The target is the sporulation protein YqfC from Anaerofustis, or possibly one domain of it. The site is a patch of strands and adjoining loops, and the binder is a 124-residue nanobody. Every structure and effect reported here comes from computational prediction, with nothing measured.

Target sequence: MKNFINDTKEKLTKSLQLPEEILLEKLNIEIMGNEKMNIINHKGIIFYSPENIRINTSSGLLSINGKDLLLSTLISEELIIEGQITSIEYII

Starting nanobody: QVQLQESGGGLVQAGGSLKLSCTASGLTDNTIIMGWFRQIARKKREFVASIDFIGGYRNYLDSVKGRFIISRDDAKNTLYLQMNSLKPEDTAVYYCAATVRLNPDDLRNPENYWGQGTQVTVSS

Predicted starting complex, target first:
């Protein structure tokens, strides 16, 4: 049985793990389970609370809901969110 | 201790303009976001505009884009919201807000600070 789904998942995982200097100027979002989220090349943080983080991006306004959310890395190009993530949605 | 105080609210005719001011004390280079939120009667506070101090981006609620302009004067620690072409639906209490990391050596949760609010009423 050919395992296309597993092969595709492995390639996506490897691509998402590329060093940040290779992830050029494009929006990149990596989600690690439901506890960690890495956002590269966002367009600014609009709102923070432990329950909701709202971020402007080139692909739209991103809303992240959860519990005990923390902005653990905070530089102009990279945002790391940790905690219990319950939903992620684009708001149009 | 971070303290925020708004001013500049009032009554204005539809199509008019107001400029809100928010004077901050206790802000440091640890400020992450400053912005304006509003509360229309019996609704939750909604985002209006913000400045991201990390990247310098300015962001706006879609319904106010082109009408409202956020700006700051770092020398006076003052955030502004110029509100033009006001509509009755802009009637709300406007709050200044800041998200600040109090301990720069600790990657703990930032804290949110709110002003007491200023009433803006736009009559038709």
């Amino acid at each position: 049985m050919k395992n296309f789904i597993n092969d595709t998942k492995e390639k996506l995982t490897k691509s998402l793990q590329l060093p940040e200097e290779i992830l050029l100027e494009k929006l990149n979002i990596e989600i690690m389970g439901n506890e960690k989220m890495n956002i590269i090349n966002h367009k600014g943080i609009i709102f923070y609370s432990p329950e909701n983080i709202r971020i402007n991006t080139s692909s739209g306004l991103l809303s992240i809901n959860g519990k005990d959310l923390l902005l653990s890395t905070l530089i102009s190009e990279e945002l790391i969110i940790e905690g219990q993530i319950t939903s992620i949605e684009y708001i149009i | 201790q971070v303290q925020l105080q708004e001013s500049g609210g009032g009554l204005v005719q539809a199509g008019g303009s107001l400029k809100l001011s928010c004077t901050a004390s206790g802000l440091t280079d640890n400020t992450i976001i400053m912005g304006w939120f509003r509360q229309i009667a019996r609704k939750k506070r909604e985002f209006v505009a913000s400045i991201d101090f990390i990247g310098g981006y300015r962001n706006y609620l879609d319904s106010v884009k082109g009408r409202f302009i956020i700006s700051r004067d770092d020398a006076k620690n003052t955030l502004y919201l110029q509100m033009n072409s006001l509509k009755p639906e802009d009637t709300a209490v406007y709050y200044c807000a800041a998200t600040v990391r109090l301990n720069p050596d600790d990657l703990r949760n930032p804290e949110n600070y709110w002003g007491q609010g200023t009433q803006v009423t736009v009559s038709s």

Numbering is sequential along each chain and follows no antibody scheme. At the start, the nanobody's CDR1 and CDR2 cover target K43 to F47 and reach target N56, L74 and I75, while CDR3 meets target Y48 and L71. Each design mutates the incumbent, the best binder so far, and is compared with it. Mutations are always in the binder.

L107I+N109Y alters CDR3, where L107 grazes target L70, L71 and S72, and N109 grazes target Y48 and L70. The predicted interface is likely about as good as the incumbent's, and the incumbent stays. The variant has no reliable pose, but the tie suggests that these light contacts contribute little.

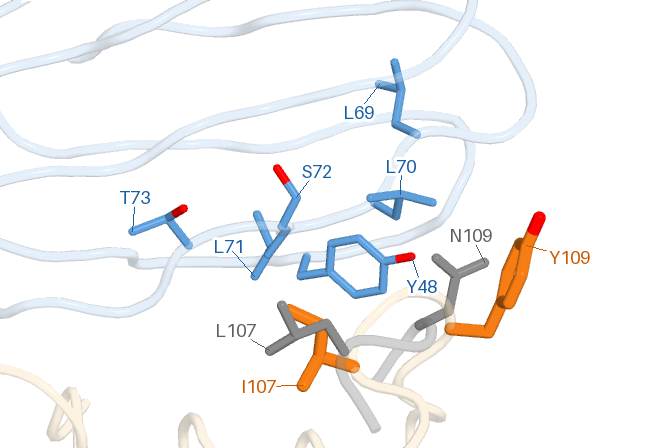
L107I+N109Y near target Y48, L70, L71 and S72, with old side chains gray, new ones orange and target residues blue. Only one of the repeated predictions is pictured each time, with dashes for its possible hydrogen bonds; the text goes by what most predictions agree on, which may be fewer bonds.

I32M+D52E+I54L+N109A spans all three CDRs. I32 rests on target L74, I54 on target L74 and I75, and N109 is marginal. D52 lies against target G44 and hydrogen-bonds to the target's I45 backbone. Predicted affinity goes down, and the pose is uncertain. Glutamate may overshoot the backbone that aspartate reaches, though any of the four mutations could be responsible.

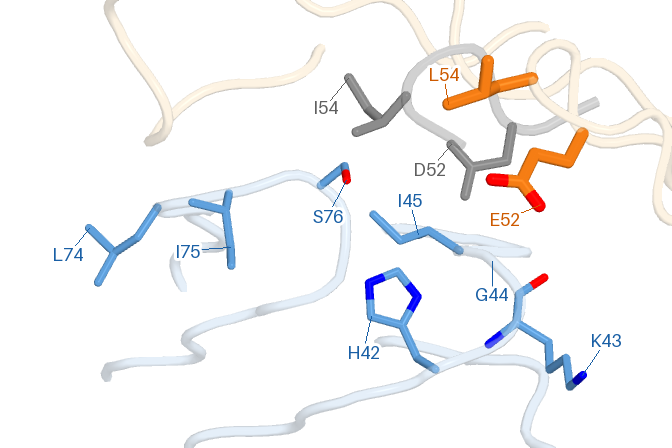
D52E and I54L beside target G44, I45, L74 and I75.

I33G+N59S shortens two side chains. I33 in CDR1 packs against target I45, I46 and F47, while N59 in CDR2 contacts target I46 and hydrogen-bonds to target N56. The predicted effect on binding, judged against the incumbent, is a reduction. No dependable pose emerges. Glycine presumably leaves the hydrophobic patch uncovered, and serine may fall short of target N56.

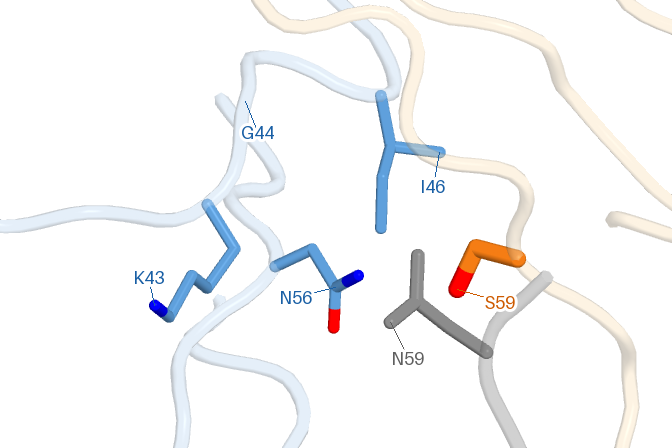
N59S among target K43, G44, I46 and N56.

G55L+N59D changes a CDR2 glycine that skims target S76, along with the asparagine bonded to target N56. The modelled outcome for engagement of the target is a loss, with the binder's placement unresolved. Aspartate keeps asparagine's shape but adds a charge and cannot donate a side-chain hydrogen bond. Leucine could also strain a loop that relies on glycine's flexibility.

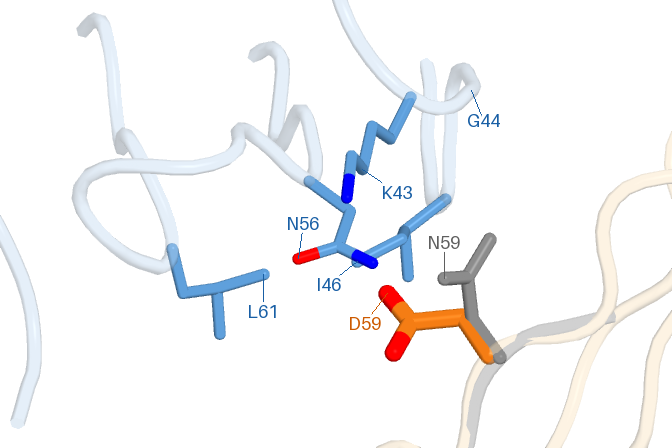
N59D laid onto the earlier pose, near target K43, I46 and N56.

I32V+L107G trims I32, which sits on target L74, and L107, at the edge of target L70 to S72. With these mutations, the modelled complex holds about as well as before, and the incumbent is kept. V32 only brushes target L71, and G107 makes no lasting contact. Neither original side chain appears essential in this background.

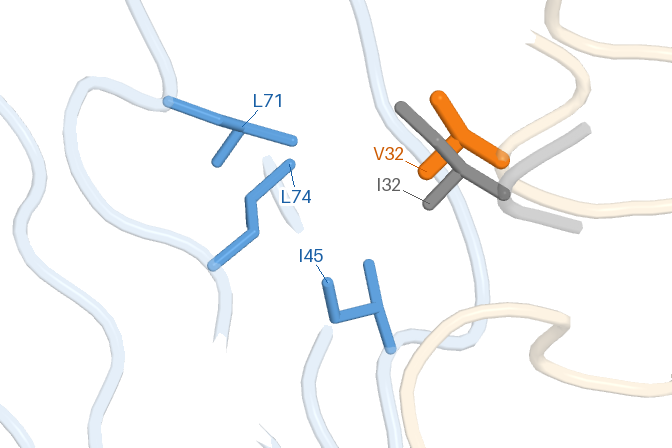
I32V with target I45, L71 and L74.

I33M+S50I+D52Y+N112Y touches several parts of the interface. I33 covers target I45 to F47, and S50 in CDR2 just reaches target I45 and I46. D52 and the CDR3 residue N112 bond to the target backbone at I45 and Y48, respectively. The predicted interface is likely worse than the incumbent's, and its geometry is unclear. The tyrosines may be too bulky to preserve those bonds, but their effects cannot be separated from the others.

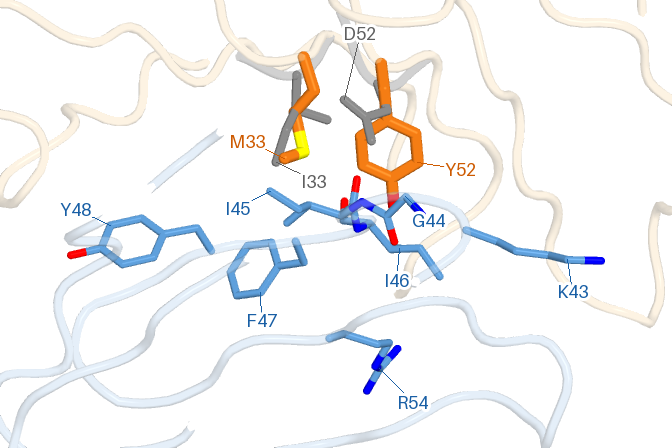
D52Y and I33M laid onto the earlier pose, along target G44 to Y48.

I32T+N59T puts threonine in place of the isoleucine on target L74 and the asparagine on target I46 and N56. Computed affinity drops, and no pose can be trusted. Since position 32 tolerates valine, which has a similar shape, suspicion falls more on the loss of the N59 amide. Threonine's polarity at position 32 could still matter.

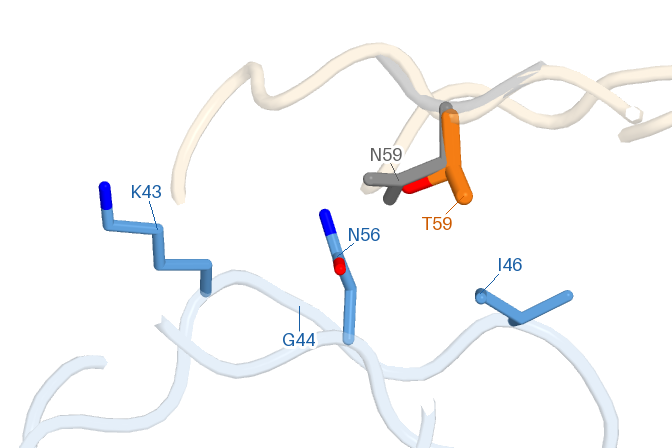
N59T laid onto the earlier pose, near target K43, I46 and N56.

D52W+Y57S exchanges sizes in CDR2. D52 bonds to the target's I45 backbone, and Y57 lies over target K43 and G44. Relative to the incumbent, the expected effect on binding is a reduction, without a settled pose. Target G44 has no side chain, so a ring can lie close to the backbone there. Serine probably gives up that cover, while tryptophan may crowd the aspartate's spot.

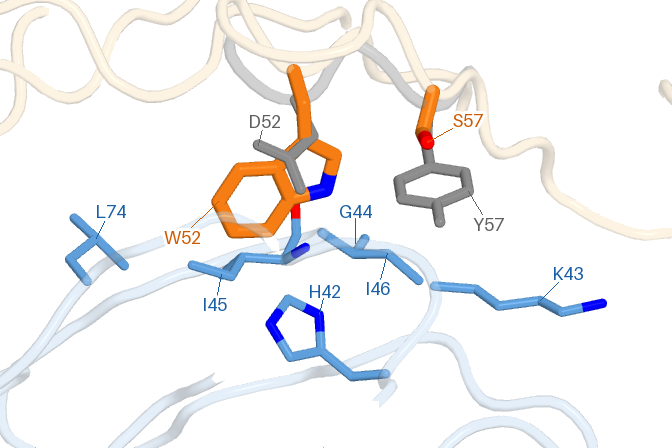
D52W and Y57S laid onto the earlier pose, beside target K43, G44 and I45.

I54M+G55D changes neighbors in CDR2, with I54 on target L74 and I75, and G55 just within reach of target S76. The predicted outcome for target engagement is a loss. The pose is too uncertain to show why, though a flexible methionine might pack less well, or aspartate might disturb the loop.

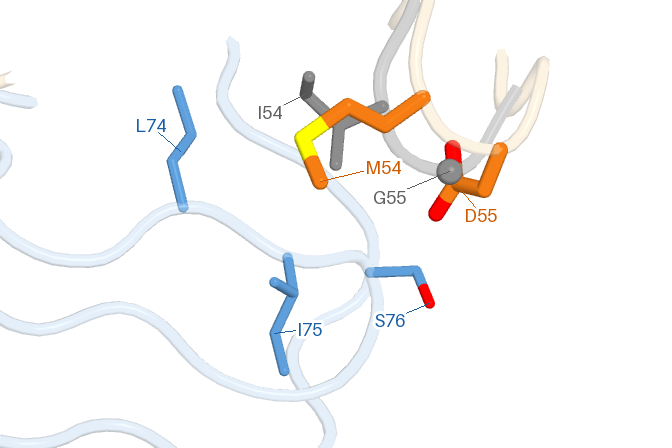
I54M and G55D laid onto the earlier pose, by target L74, I75 and S76.

Y57W+L107Y enlarges the ring on target K43 and G44 and the leucine that skirts target L70 to S72. The complex is predicted to stay about as stable as before, so the incumbent remains. W57 covers the same two residues, suggesting that either aromatic ring can serve. Y107 reaches target L74, but binder R101 loses its bond to the target's L71 backbone, and these changes may offset each other.

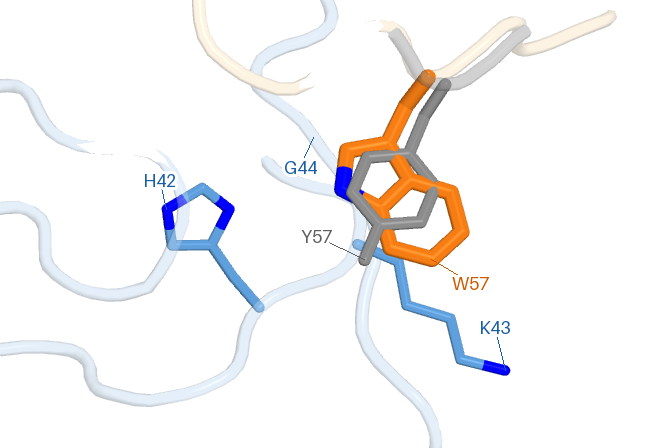
Y57W against target H42, K43 and G44.

I32L+I54L+G55I+R108H mainly alters the rim. I32 and I54 share target L74, I54 also meets target I75, and G55 and R108 lightly touch target S76 and L70, respectively. The computed interface is likely worse than the incumbent's, and no clear pose forms. All three replacements of G55 so far occur in weaker predictions, hinting that the loop needs glycine, although none is tested alone.

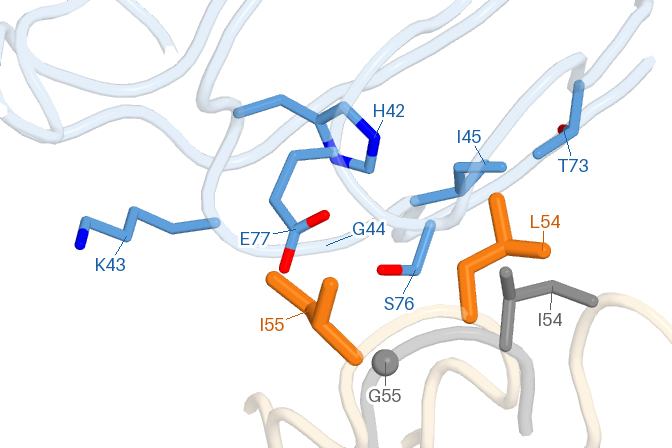
I54L and G55I near target I45, T73, S76 and E77.

M34L+R101I pairs a CDR1 methionine that makes no persistent target contact with the CDR3 arginine bonded to the target's L71 backbone. Predicted affinity goes up, and this design becomes the incumbent. L34 stays off the target, while I101 packs on target Y48 as binder T99 draws back from it. Binder N59 gains a bond to the target's K43 backbone, and binder N112 now lies against target F47. A compact hydrophobic side chain plausibly suits the tyrosine ring better than a long charged one, though M34L could contribute from within the fold.

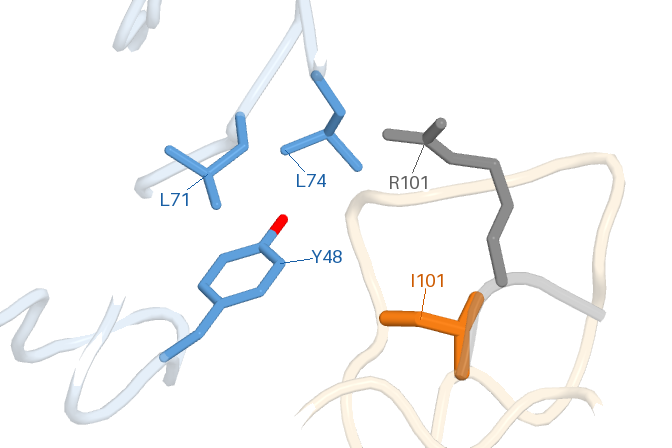
R101I with target Y48, L71 and L74.

I54Y+T99Y adds rings where I54 rests on target L74 and where T99, in CDR3, now only grazes target Y48. The predicted effect on binding, against the new incumbent, is a large reduction. The pose becomes unreliable. With binder I101 already on target Y48, there may be no room for a tyrosine at position 99, and the ring at 54 could also clash.

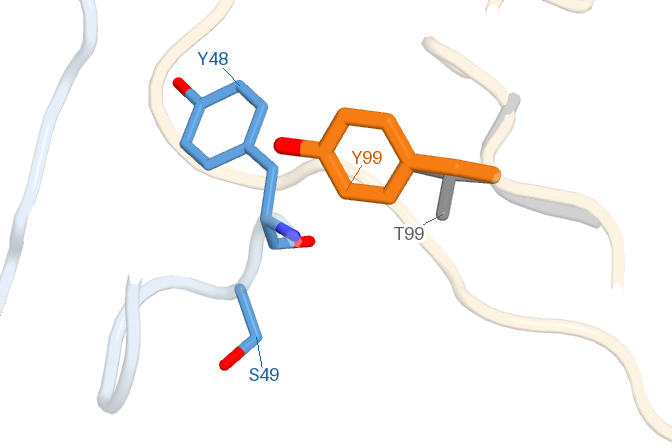
T99Y laid onto the earlier pose, next to target Y48 and S49.

I54R+N112D introduces two charges. I54 contacts target L74, while N112 lies on target F47 and bonds to the target's Y48 backbone. The modelled outcome for engagement is a large loss, with no convincing pose. Both charges would sit by hydrophobic side chains, which is probably costly, and aspartate could not replace a hydrogen bond donated by the asparagine amide.

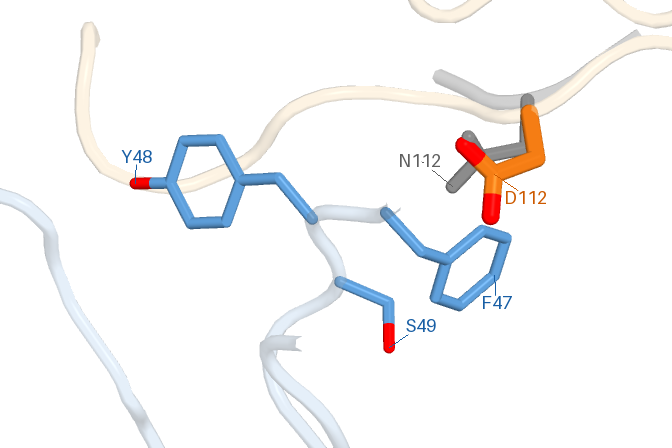
N112D laid onto the earlier pose, by target F47, Y48 and S49.

S50G+F53L+I54L+R58T reworks CDR2. S50 skims target I45 and I46, I54 packs on target L74, and F53 and R58 have no regular target contact. Owing to these mutations, the predicted complex strengthens, and all four are carried forward. L54 still meets target L74, the other three make no sustained contact, and the pose shifts. The loop may seat better as a whole. I54L also appears in two designs predicted to be weaker, so it cannot be credited by itself.

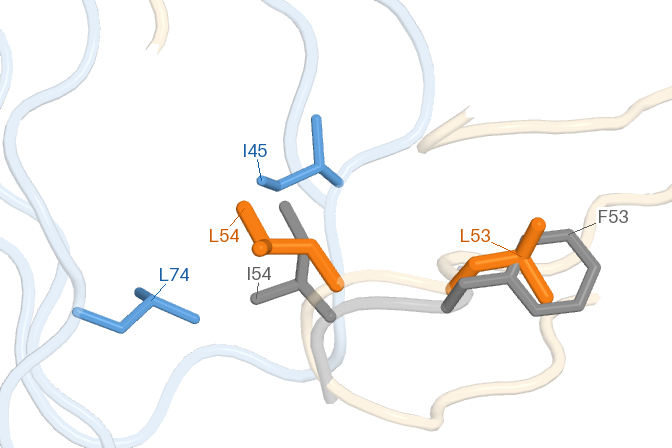
I54L and F53L near target I45 and L74.

D105H+N109D changes two CDR3 residues, neither in steady contact with the target in the incumbent. The predicted interface is likely better than the incumbent's, and the pair is kept. H105 and D109 also stay clear of the target, so contacts do not explain the gain. An effect on loop shape or charge distribution is possible.

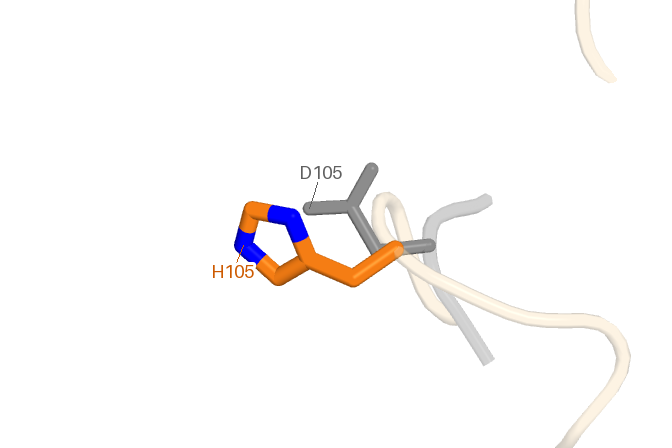
D105H, with no target residue close enough to be drawn.

Y57S+N59S shortens two CDR2 residues. Y57 covers target K43 and G44 and now bonds to the target's H42 backbone. N59 contacts target I46 and bonds to both target N56 and the target's K43 backbone. Predicted affinity falls sharply, and the pose is lost. Serines are probably too short to maintain this network, consistent with the earlier designs containing either mutation.

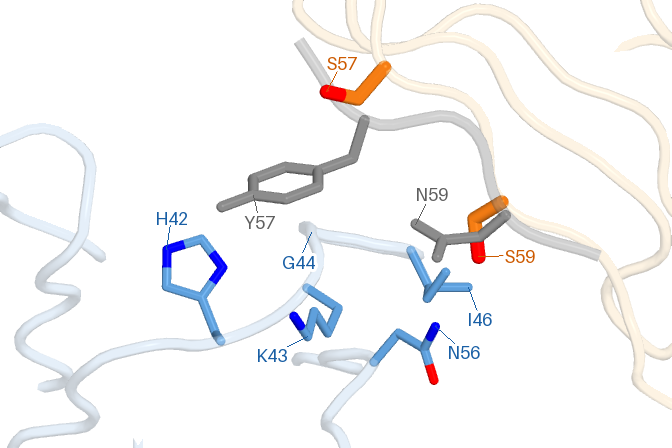
N59S and Y57S laid onto the earlier pose, near target H42, K43, I46 and N56.

L54V+P110D alters L54, now only brushing target I45, and P110 in CDR3, which nests against target Y48, S49 and P50. The computed effect on binding, judged against the incumbent, is a large reduction, and placement is uncertain. P110D is the likelier cause, since it trades a rigid nonpolar ring for a charge, but valine's share is unknown.

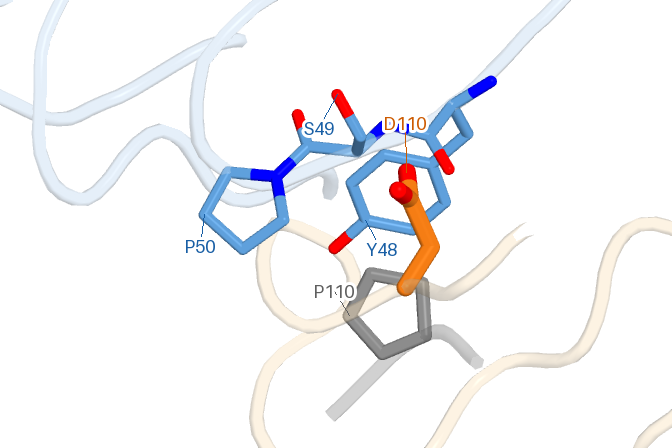
P110D laid onto the earlier pose, beside target Y48, S49 and P50.

The best design carries M34L+S50G+F53L+I54L+R58T+R101I+D105H+N109D. It is predicted to bind far better than the starting nanobody, and its interface is modelled with confidence.

Best design: QVQLQESGGGLVQAGGSLKLSCTASGLTDNTIILGWFRQIARKKREFVAGIDLLGGYTNYLDSVKGRFIISRDDAKNTLYLQMNSLKPEDTAVYYCAATVILNPHDLRDPENYWGQGTQVTVSS

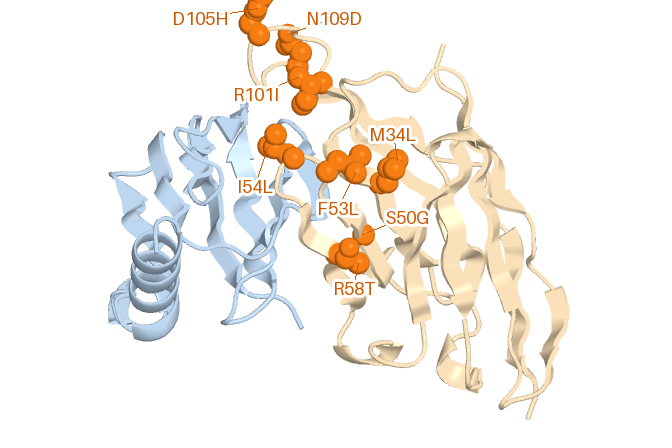
The whole final complex, with the target pale blue, the binder pale orange and side chains that differ from the start as orange spheres.

The predictions favor a binder that follows the target from H42 to P50, combining backbone hydrogen bonds with nonpolar packing. In CDR2, that means an aromatic ring at binder 57 over target K43 and G44, D52 at the target's I45 backbone, and N59 bridging target K43 and N56. Binder I33 covers target I45 to F47, with the binder's framework F47 on target I46 and its W114 on target F47. Around target Y48, the favored binder residues are hydrophobic I101, rigid P110 and the N112 amide. Binder L107 adds a backbone bond to target Y48 and packing on target L71, although this position tolerates variety earlier on.

The predictions disfavor shrinking binder 33, 57 or 59, enlarging 52 or 99, replacing G55, and placing charge at 54, 59, 110 or 112. These cautions all come from combined mutations, so each is an inference. With the central contacts preserved, the predictions also favor exploring loop residues that do not touch the target, since every improved design changes at least one.